# Interface mutations in an antibody Fv modelled against a HicA family toxin

The site on this target, a type II toxin-antitoxin system HicA family toxin from Actinomycetes, poses a problem of mixed chemistry. Its helix, strands and loops present hydrophobic side chains beside charged groups and exposed backbone, so a binder must cover nonpolar surface without leaving buried polar groups unpaired. All structures and binding outcomes here come from computation, and none has been measured.

Target sequence: MPAKEILAAIGELEAAGWRVQITGGRAHAYARVYCPGGTDGCPPLSVYGTPRVPEHEAAKIRRALERCEHSGKDTT

Starting Fv: VH: QVQLVQSGAEVKKPGASVKVSCKAFGYTSTRYDIHWVRQAPGQGLEWVGWINFGDGDTRYAQKFQGRVTMTRDTSISTAYMELSRLRSDDTAVYYCARADVKHKAYLDSWGQGTMVTVSS VL: DIQMTQSPSSVSASVGDRVTIACQASQYDVPNVNWYQQRPGKAPQLLIYATSKLYSGVPSRFSGSGSGTDFTLTINSLQPEDFATYYCQQLLLSLMTFGGGTKLEIK

Computed backbone of the complex, before any changes:
Amino acid sequence: MPAKEILAAIGELEAAGWRVQITGGRAHAYARVYCPGGTDGCPPLSVYGTPRVPEHEAAKIRRALERCEHSGKDTT
Amino acid sequence: QVQLVQSGAEVKKPGASVKVSCKAFGYTSTRYDIHWVRQAPGQGLEWVGWINFGDGDTRYAQKFQGRVTMTRDTSISTAYMELSRLRSDDTAVYYCARADVKHKAYLDSWGQGTMVTVSS
Amino acid sequence: DIQMTQSPSSVSASVGDRVTIACQASQYDVPNVNWYQQRPGKAPQLLIYATSKLYSGVPSRFSGSGSGTDFTLTINSLQPEDFATYYCQQLLLSLMTFGGGTKLEIK
């Protein structure tokens, strides 16, 4: 399981419509996340579950959400 | 107004399967998820899983892995839930409910429910 | 999977009372909790989303708050139509979980 800060940030992405794909045990990333804009959407983002500084990874995730034009933001 | 209408009540024997349908009215796109939530008599709500109506992607609660299959037919705006190897504790009302793809966290429209009774 | 624990499981109250219902996530913080009202014999209906936002058509006597693992629904000045069962709910890692419910009964 990812650090709790990262898990919470992933949940914010999901609530806004991002898709979470768990990448499995052989990859360095825990998951890749895809915005709801499809082929015209934001670049996919790799998410690391146990980084050295979990707060920085969570901030990266939240920044991606903030910058995304395709997400259902005002619901949060 | 958007509306979800479900198929009628089912009575089944243990070991059988049931397939419940959920037809969407008033929707003009396929950009939503359909969730299935069940409620045993006198009990609370239990999430079964979801299907993305657009691409057919699914997620199931661990409890139902291997026994549930969710499908959809976009040409008739209908989602389906099939539960196999039924047992008496599967007796419940099965609801379908909708989440918009940009607001996946909550269910903003619910069907009327389908009673599935499993008895010998 | 995350468990959501609601308390109390039931409460008796009178028209005009204020009621508060609690919901707690088990092992992990959740970003938000949603609340549903279910009247006897009816499907649930969305009441509060994103922890504190009223869904369309929901009276202002309903309010939600909380963060982390601890969330509450408050009903100010109960009306006869509010006697129902209330459920909290969350979504995390594509998995949805409901609380056990709180039945609000007329005293």

Numbering is sequential along each chain. Each mutant is made from, and compared with, the current lead, initially the starting Fv.

## 1. Light-chain P31L

Light-chain Pro31, in CDR-L1, rests against target Gly11 and Glu12. For P31L, the predicted outcome is essentially unchanged affinity. Leucine keeps only the Glu12 contact, while heavy-chain contacts are both gained and lost, possibly offsetting one another. The mutation is not kept.

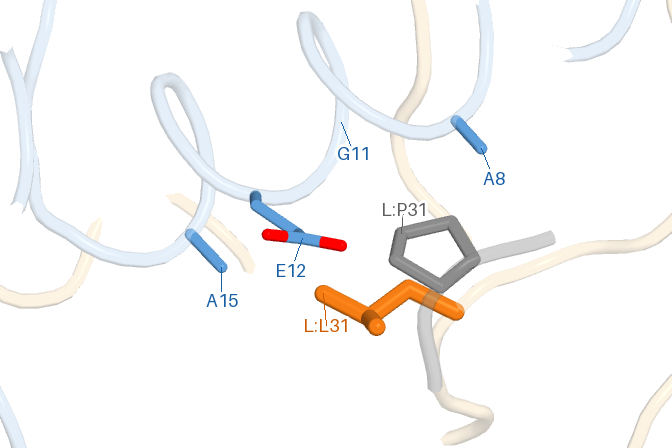
Light-chain P31L, with the old side chain in gray, the new one in orange, and target Ala8, Gly11, Glu12 and Ala15 in blue. Only one of the repeated predictions is pictured each time, with dashes for its possible hydrogen bonds; the text follows the consensus of the predictions, so the two can differ.

## 2. Light-chain L92G

Light-chain Leu92, in CDR-L3, contacts Leu7 on the target helix. The L92G change seems to hurt predicted binding. The mutant cannot be placed reliably on the target, but glycine may both remove hydrophobic surface and loosen the loop.

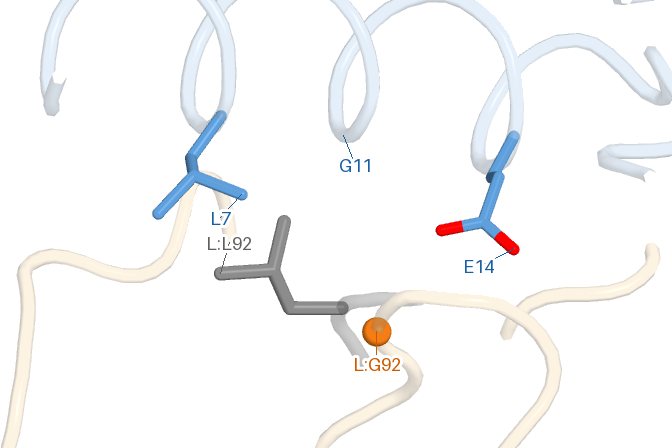
Light-chain L92G with target Leu7, Gly11 and Glu14.

## 3. Light-chain L93Y

Light-chain Leu93 also touches target Leu7, and its backbone hydrogen-bonds to target Glu14. With L93Y, modelled binding goes down sharply. No dependable arrangement of the complex emerges. The larger, polar-tipped ring plausibly fits poorly in a space suited to leucine.

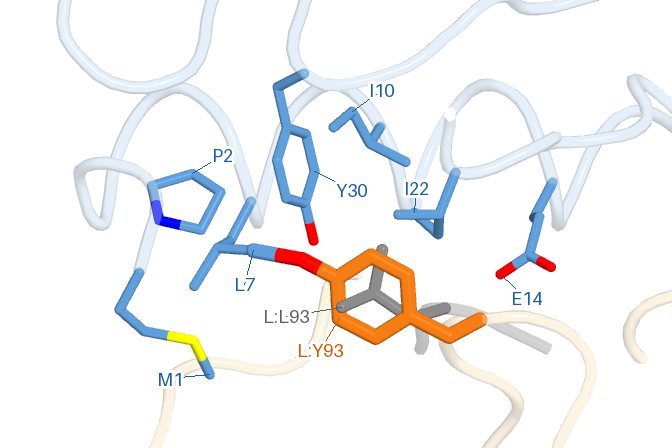
Light-chain L93Y amid target residues including Met1, Leu7, Ile10 and Glu14.

## 4. Heavy-chain R31V

Heavy-chain Arg31, in CDR-H1, only grazes target Pro36. The prediction for R31V is no appreciable change in affinity. Valine is similarly peripheral, which probably explains the tolerance, and the current lead stands.

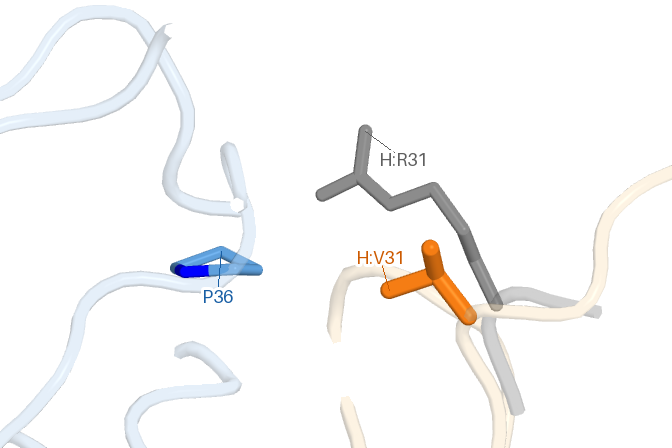
Heavy-chain R31V near target Pro36, with the old binder superimposed on the new pose.

## 5. Heavy-chain A105T

Heavy-chain Ala105, in CDR-H3, lies against Ala15 of the target helix. The A105T change appears to help predicted binding greatly, and this mutant becomes the current lead.

Threonine reaches target Glu14 as well as Ala15. Further contacts form between heavy-chain Trp50 and target Arg19, light-chain Leu91 and target Glu14, and light-chain Leu93 and target Met1. Light-chain Pro31 leaves target Glu12, and light-chain Ser94 loses a hydrogen bond to Glu14. The branched side chain may fill space beside the helix and seat both chains better.

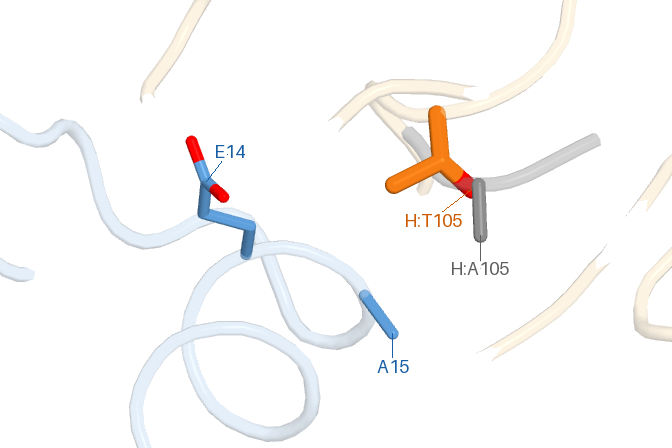
Heavy-chain A105T with target Glu14 and Ala15.

## 6. Heavy-chain K104E

Heavy-chain Lys104, in CDR-H3, lies over target Gly17 and hydrogen-bonds to the backbone of target Trp18. For K104E, the predicted outcome is a large loss of affinity. The mutant's binding geometry is uncertain, but glutamate reverses the charge and cannot donate a hydrogen bond to a backbone carbonyl, which may account for the loss.

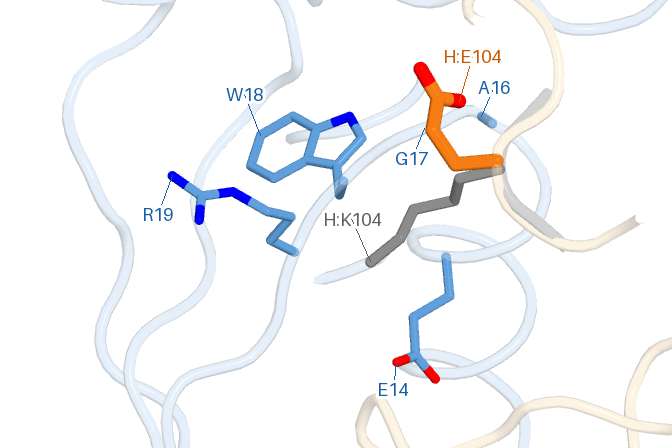
Heavy-chain K104E with target Glu14, Ala16, Gly17, Trp18 and Arg19.

## 7. Light-chain Y28D

Light-chain Tyr28, in CDR-L1, covers target Met1 and Leu7. The Y28D change seems to hurt computed binding severely. Aspartate forms a salt bridge with target Lys4, but the ring's contacts disappear, and light-chain Leu92 and Leu93 part from target Leu7 and Met1, respectively. An ion pair is apparently a poor exchange for this hydrophobic cover.

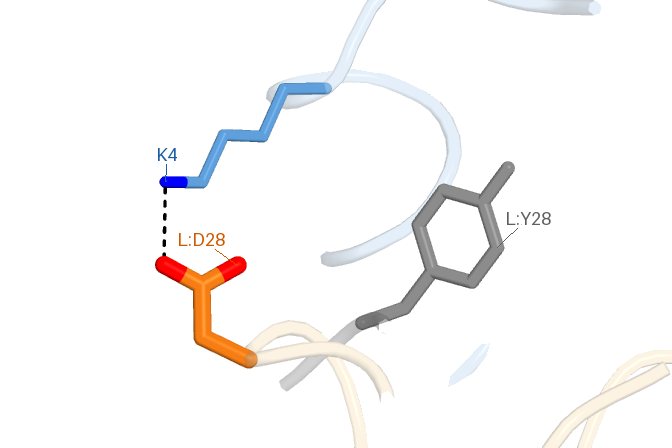
Light-chain Y28D near target Lys4, with the old binder superimposed on the new pose.

## 8. Heavy-chain V101I

Heavy-chain Val101, in CDR-H3, contacts target Pro36. With V101I, predicted binding stays about level. Isoleucine preserves the contact, and its extra carbon seems to add little. A salt bridge appears between light-chain Asp29 and target Lys4 without evident benefit, and the mutation is not kept.

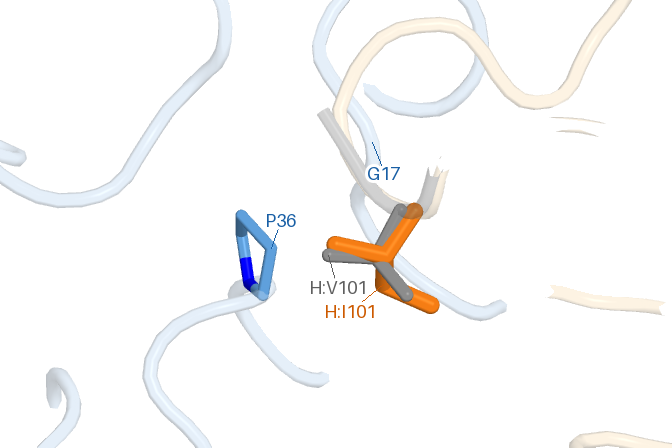
Heavy-chain V101I with target Gly17 and Pro36.

## 9. Light-chain Y28N

This mutation replaces light-chain Tyr28, which lies on target Met1 and Leu7, with a neutral amide. The predicted outcome for Y28N is a loss of affinity. Asparagine only brushes those residues, and light-chain Leu93 again loses Met1. As with aspartate, a short polar side chain seems unable to replace the ring, so negative charge is unlikely to be the whole explanation.

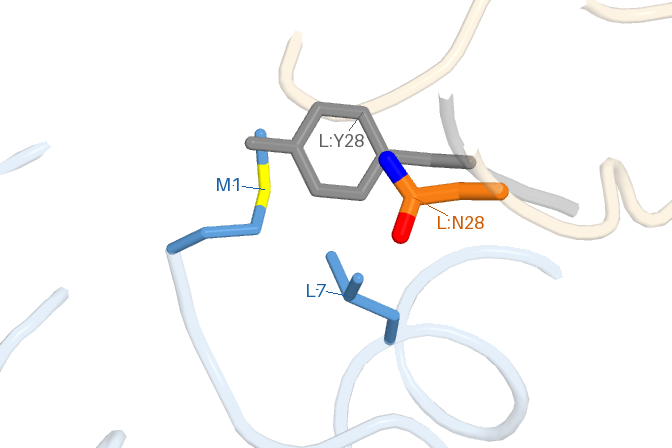
Light-chain Y28N with target Met1 and Leu7.

## 10. Light-chain L91Y

Light-chain Leu91, in CDR-L3, sits against target Glu14. The L91Y change seems to help modelled binding substantially, and it joins heavy-chain A105T in the current lead.

Tyrosine contacts the same glutamate, perhaps covering its aliphatic portion more fully. Light-chain Asp29 gains a salt bridge to target Lys4, light-chain Leu92 loses target Leu7, and heavy-chain Lys104 approaches the like-charged target Arg19. Because the same salt bridge accompanies the neutral V101I result, these contacts do not fully explain the gain.

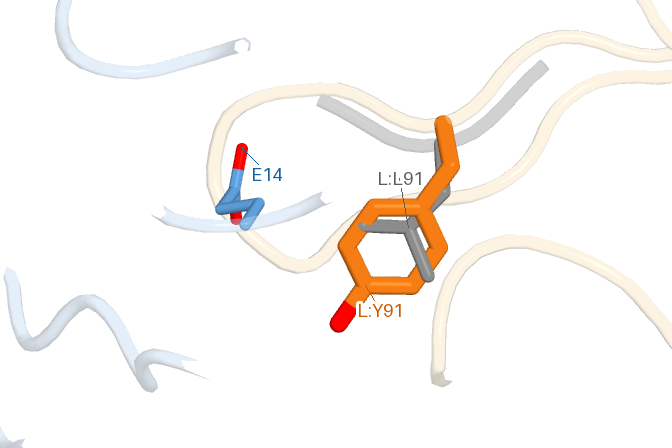
Light-chain L91Y with target Glu14.

## 11. Heavy-chain K104N

Heavy-chain Lys104, now near target Arg19, still engages target Gly17 and the Trp18 backbone. With K104N, expected binding goes down. Asparagine touches Gly17 and bonds to that residue's backbone instead, while heavy-chain Asn52 loses contact with Arg19. Relief of charge repulsion apparently does not compensate for losing lysine's reach to Trp18.

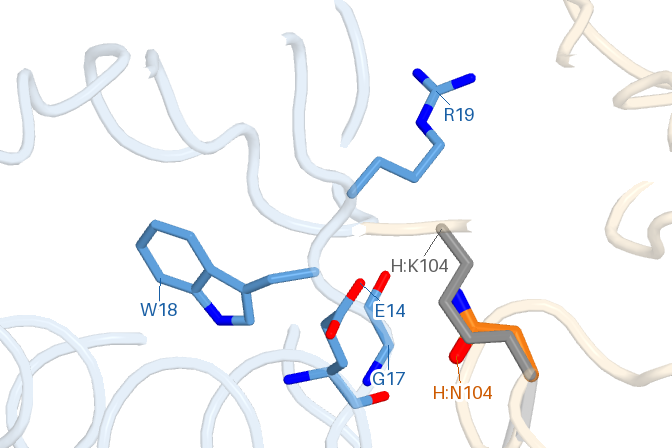
Heavy-chain K104N with target Glu14, Gly17, Trp18 and Arg19.

## 12. Light-chain K53R

Light-chain Lys53, in CDR-L2, forms a salt bridge with target Asp74. For K53R, the prediction is about the same affinity. Arginine gives up the bridge and leans on target Thr75, suggesting that this ion pair contributes little. The current lead stands.

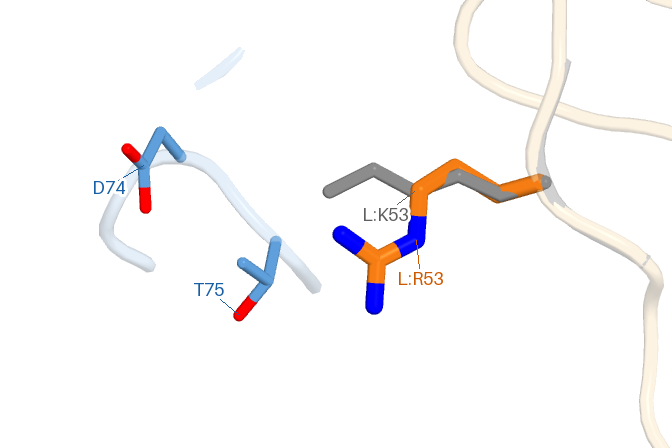
Light-chain K53R with target Asp74 and Thr75.

## 13. Heavy-chain N52S

Heavy-chain Asn52, in CDR-H2, lies against Arg19 on a target strand. The N52S change seems to do little to predicted binding. Serine hydrogen-bonds to Arg19, probably an even trade for the lost packing, and is not carried forward.

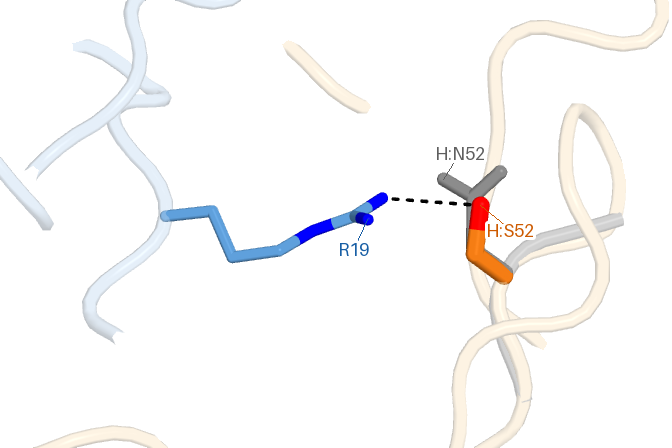
Heavy-chain N52S with target Arg19.

## 14. Heavy-chain K104F

Here an aromatic ring replaces heavy-chain Lys104, the partner of target Gly17 and the Trp18 backbone. With K104F, computed binding falls steeply. Phenylalanine touches target Glu14, Gly17, Trp18 and Arg19 but donates no side-chain hydrogen bond. Broader contact likely fails to repay the cost of covering polar groups without pairing them.

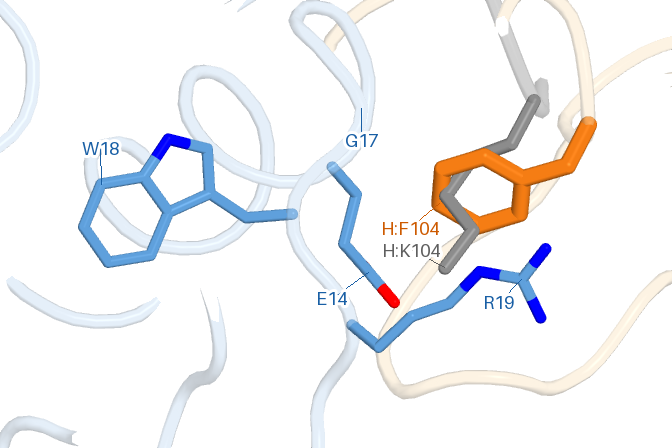
Heavy-chain K104F with target Glu14, Gly17, Trp18 and Arg19.

## 15. Light-chain L93A

In the current lead, light-chain Leu93 nestles among target Met1, Leu7 and Ile10, with its backbone bonded to target Glu14. The predicted outcome for L93A is a large loss of affinity. Alanine retains only the backbone bond. Heavy-chain Asn52 also loses target Arg19, and heavy-chain Arg59 loses its hydrogen bonds to target Val20 and Gln21. Taken with L93Y, this suggests a hydrophobic space that alanine underfills and tyrosine overfills.

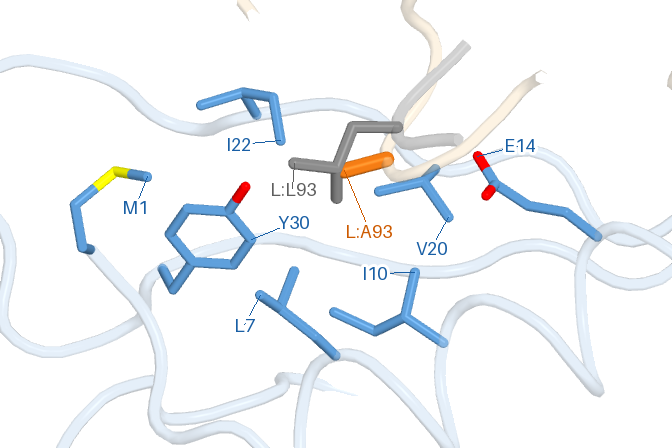
Light-chain L93A amid target residues including Met1, Leu7, Ile10 and Glu14.

## 16. Light-chain Y49T

Light-chain Tyr49, a framework residue, hydrogen-bonds to the backbone of target Thr75. With Y49T, modelled binding stays roughly where it is. Threonine loses the bond and scarcely reaches target Thr76. As with K53R, the target's C-terminal tail seems to matter little, and the mutation is not kept.

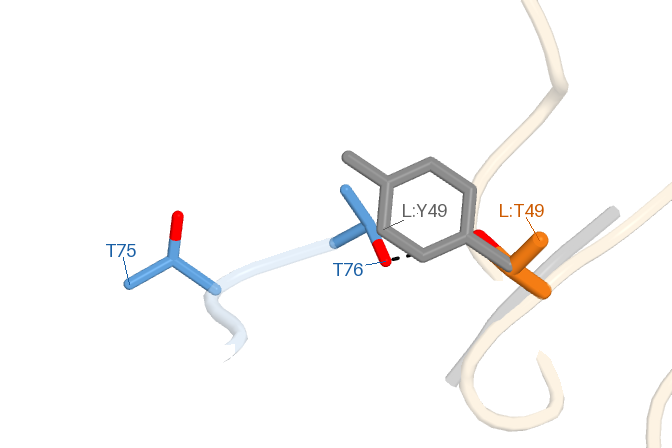
Light-chain Y49T with target Thr75 and Thr76.

## Final design and target preferences

The best design of the series carries heavy-chain A105T and light-chain L91Y. It has a confidently modelled interface and is predicted to bind far better than the starting Fv.

Final Fv: VH: QVQLVQSGAEVKKPGASVKVSCKAFGYTSTRYDIHWVRQAPGQGLEWVGWINFGDGDTRYAQKFQGRVTMTRDTSISTAYMELSRLRSDDTAVYYCARADVKHKTYLDSWGQGTMVTVSS VL: DIQMTQSPSSVSASVGDRVTIACQASQYDVPNVNWYQQRPGKAPQLLIYATSKLYSGVPSRFSGSGSGTDFTLTINSLQPEDFATYYCQQYLLSLMTFGGGTKLEIK

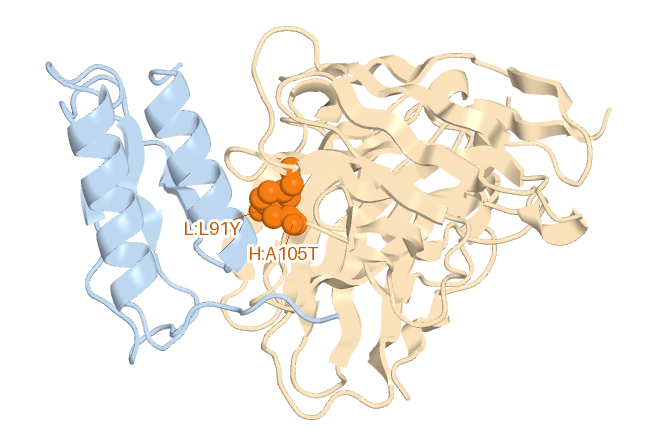
The whole final complex, with the target in pale blue, the binder in pale orange, and the side chains that differ from the start as orange spheres.

The predictions favor hydrophobic cover over target Met1, Leu7 and Ile10, supplied by leucine at light-chain position 93 and an aromatic ring at light-chain position 28. Beside target Glu14, they favor threonine over alanine at heavy-chain position 105 and tyrosine over leucine at light-chain position 91. At heavy-chain position 104 they prefer lysine, a long hydrogen-bond donor that reaches the target Trp18 backbone, even with target Arg19 nearby.

They disfavor short polar residues at light-chain position 28, glycine at light-chain position 92, and much smaller or bulkier residues at light-chain position 93. Acidic, aromatic or shorter replacements for heavy-chain Lys104 also fare poorly. The mutations tried near target Pro36 and the C-terminal tail make little difference, so predicted affinity appears to rest mainly on a close fit along the helix and on hydrogen bonding to the loop that follows it.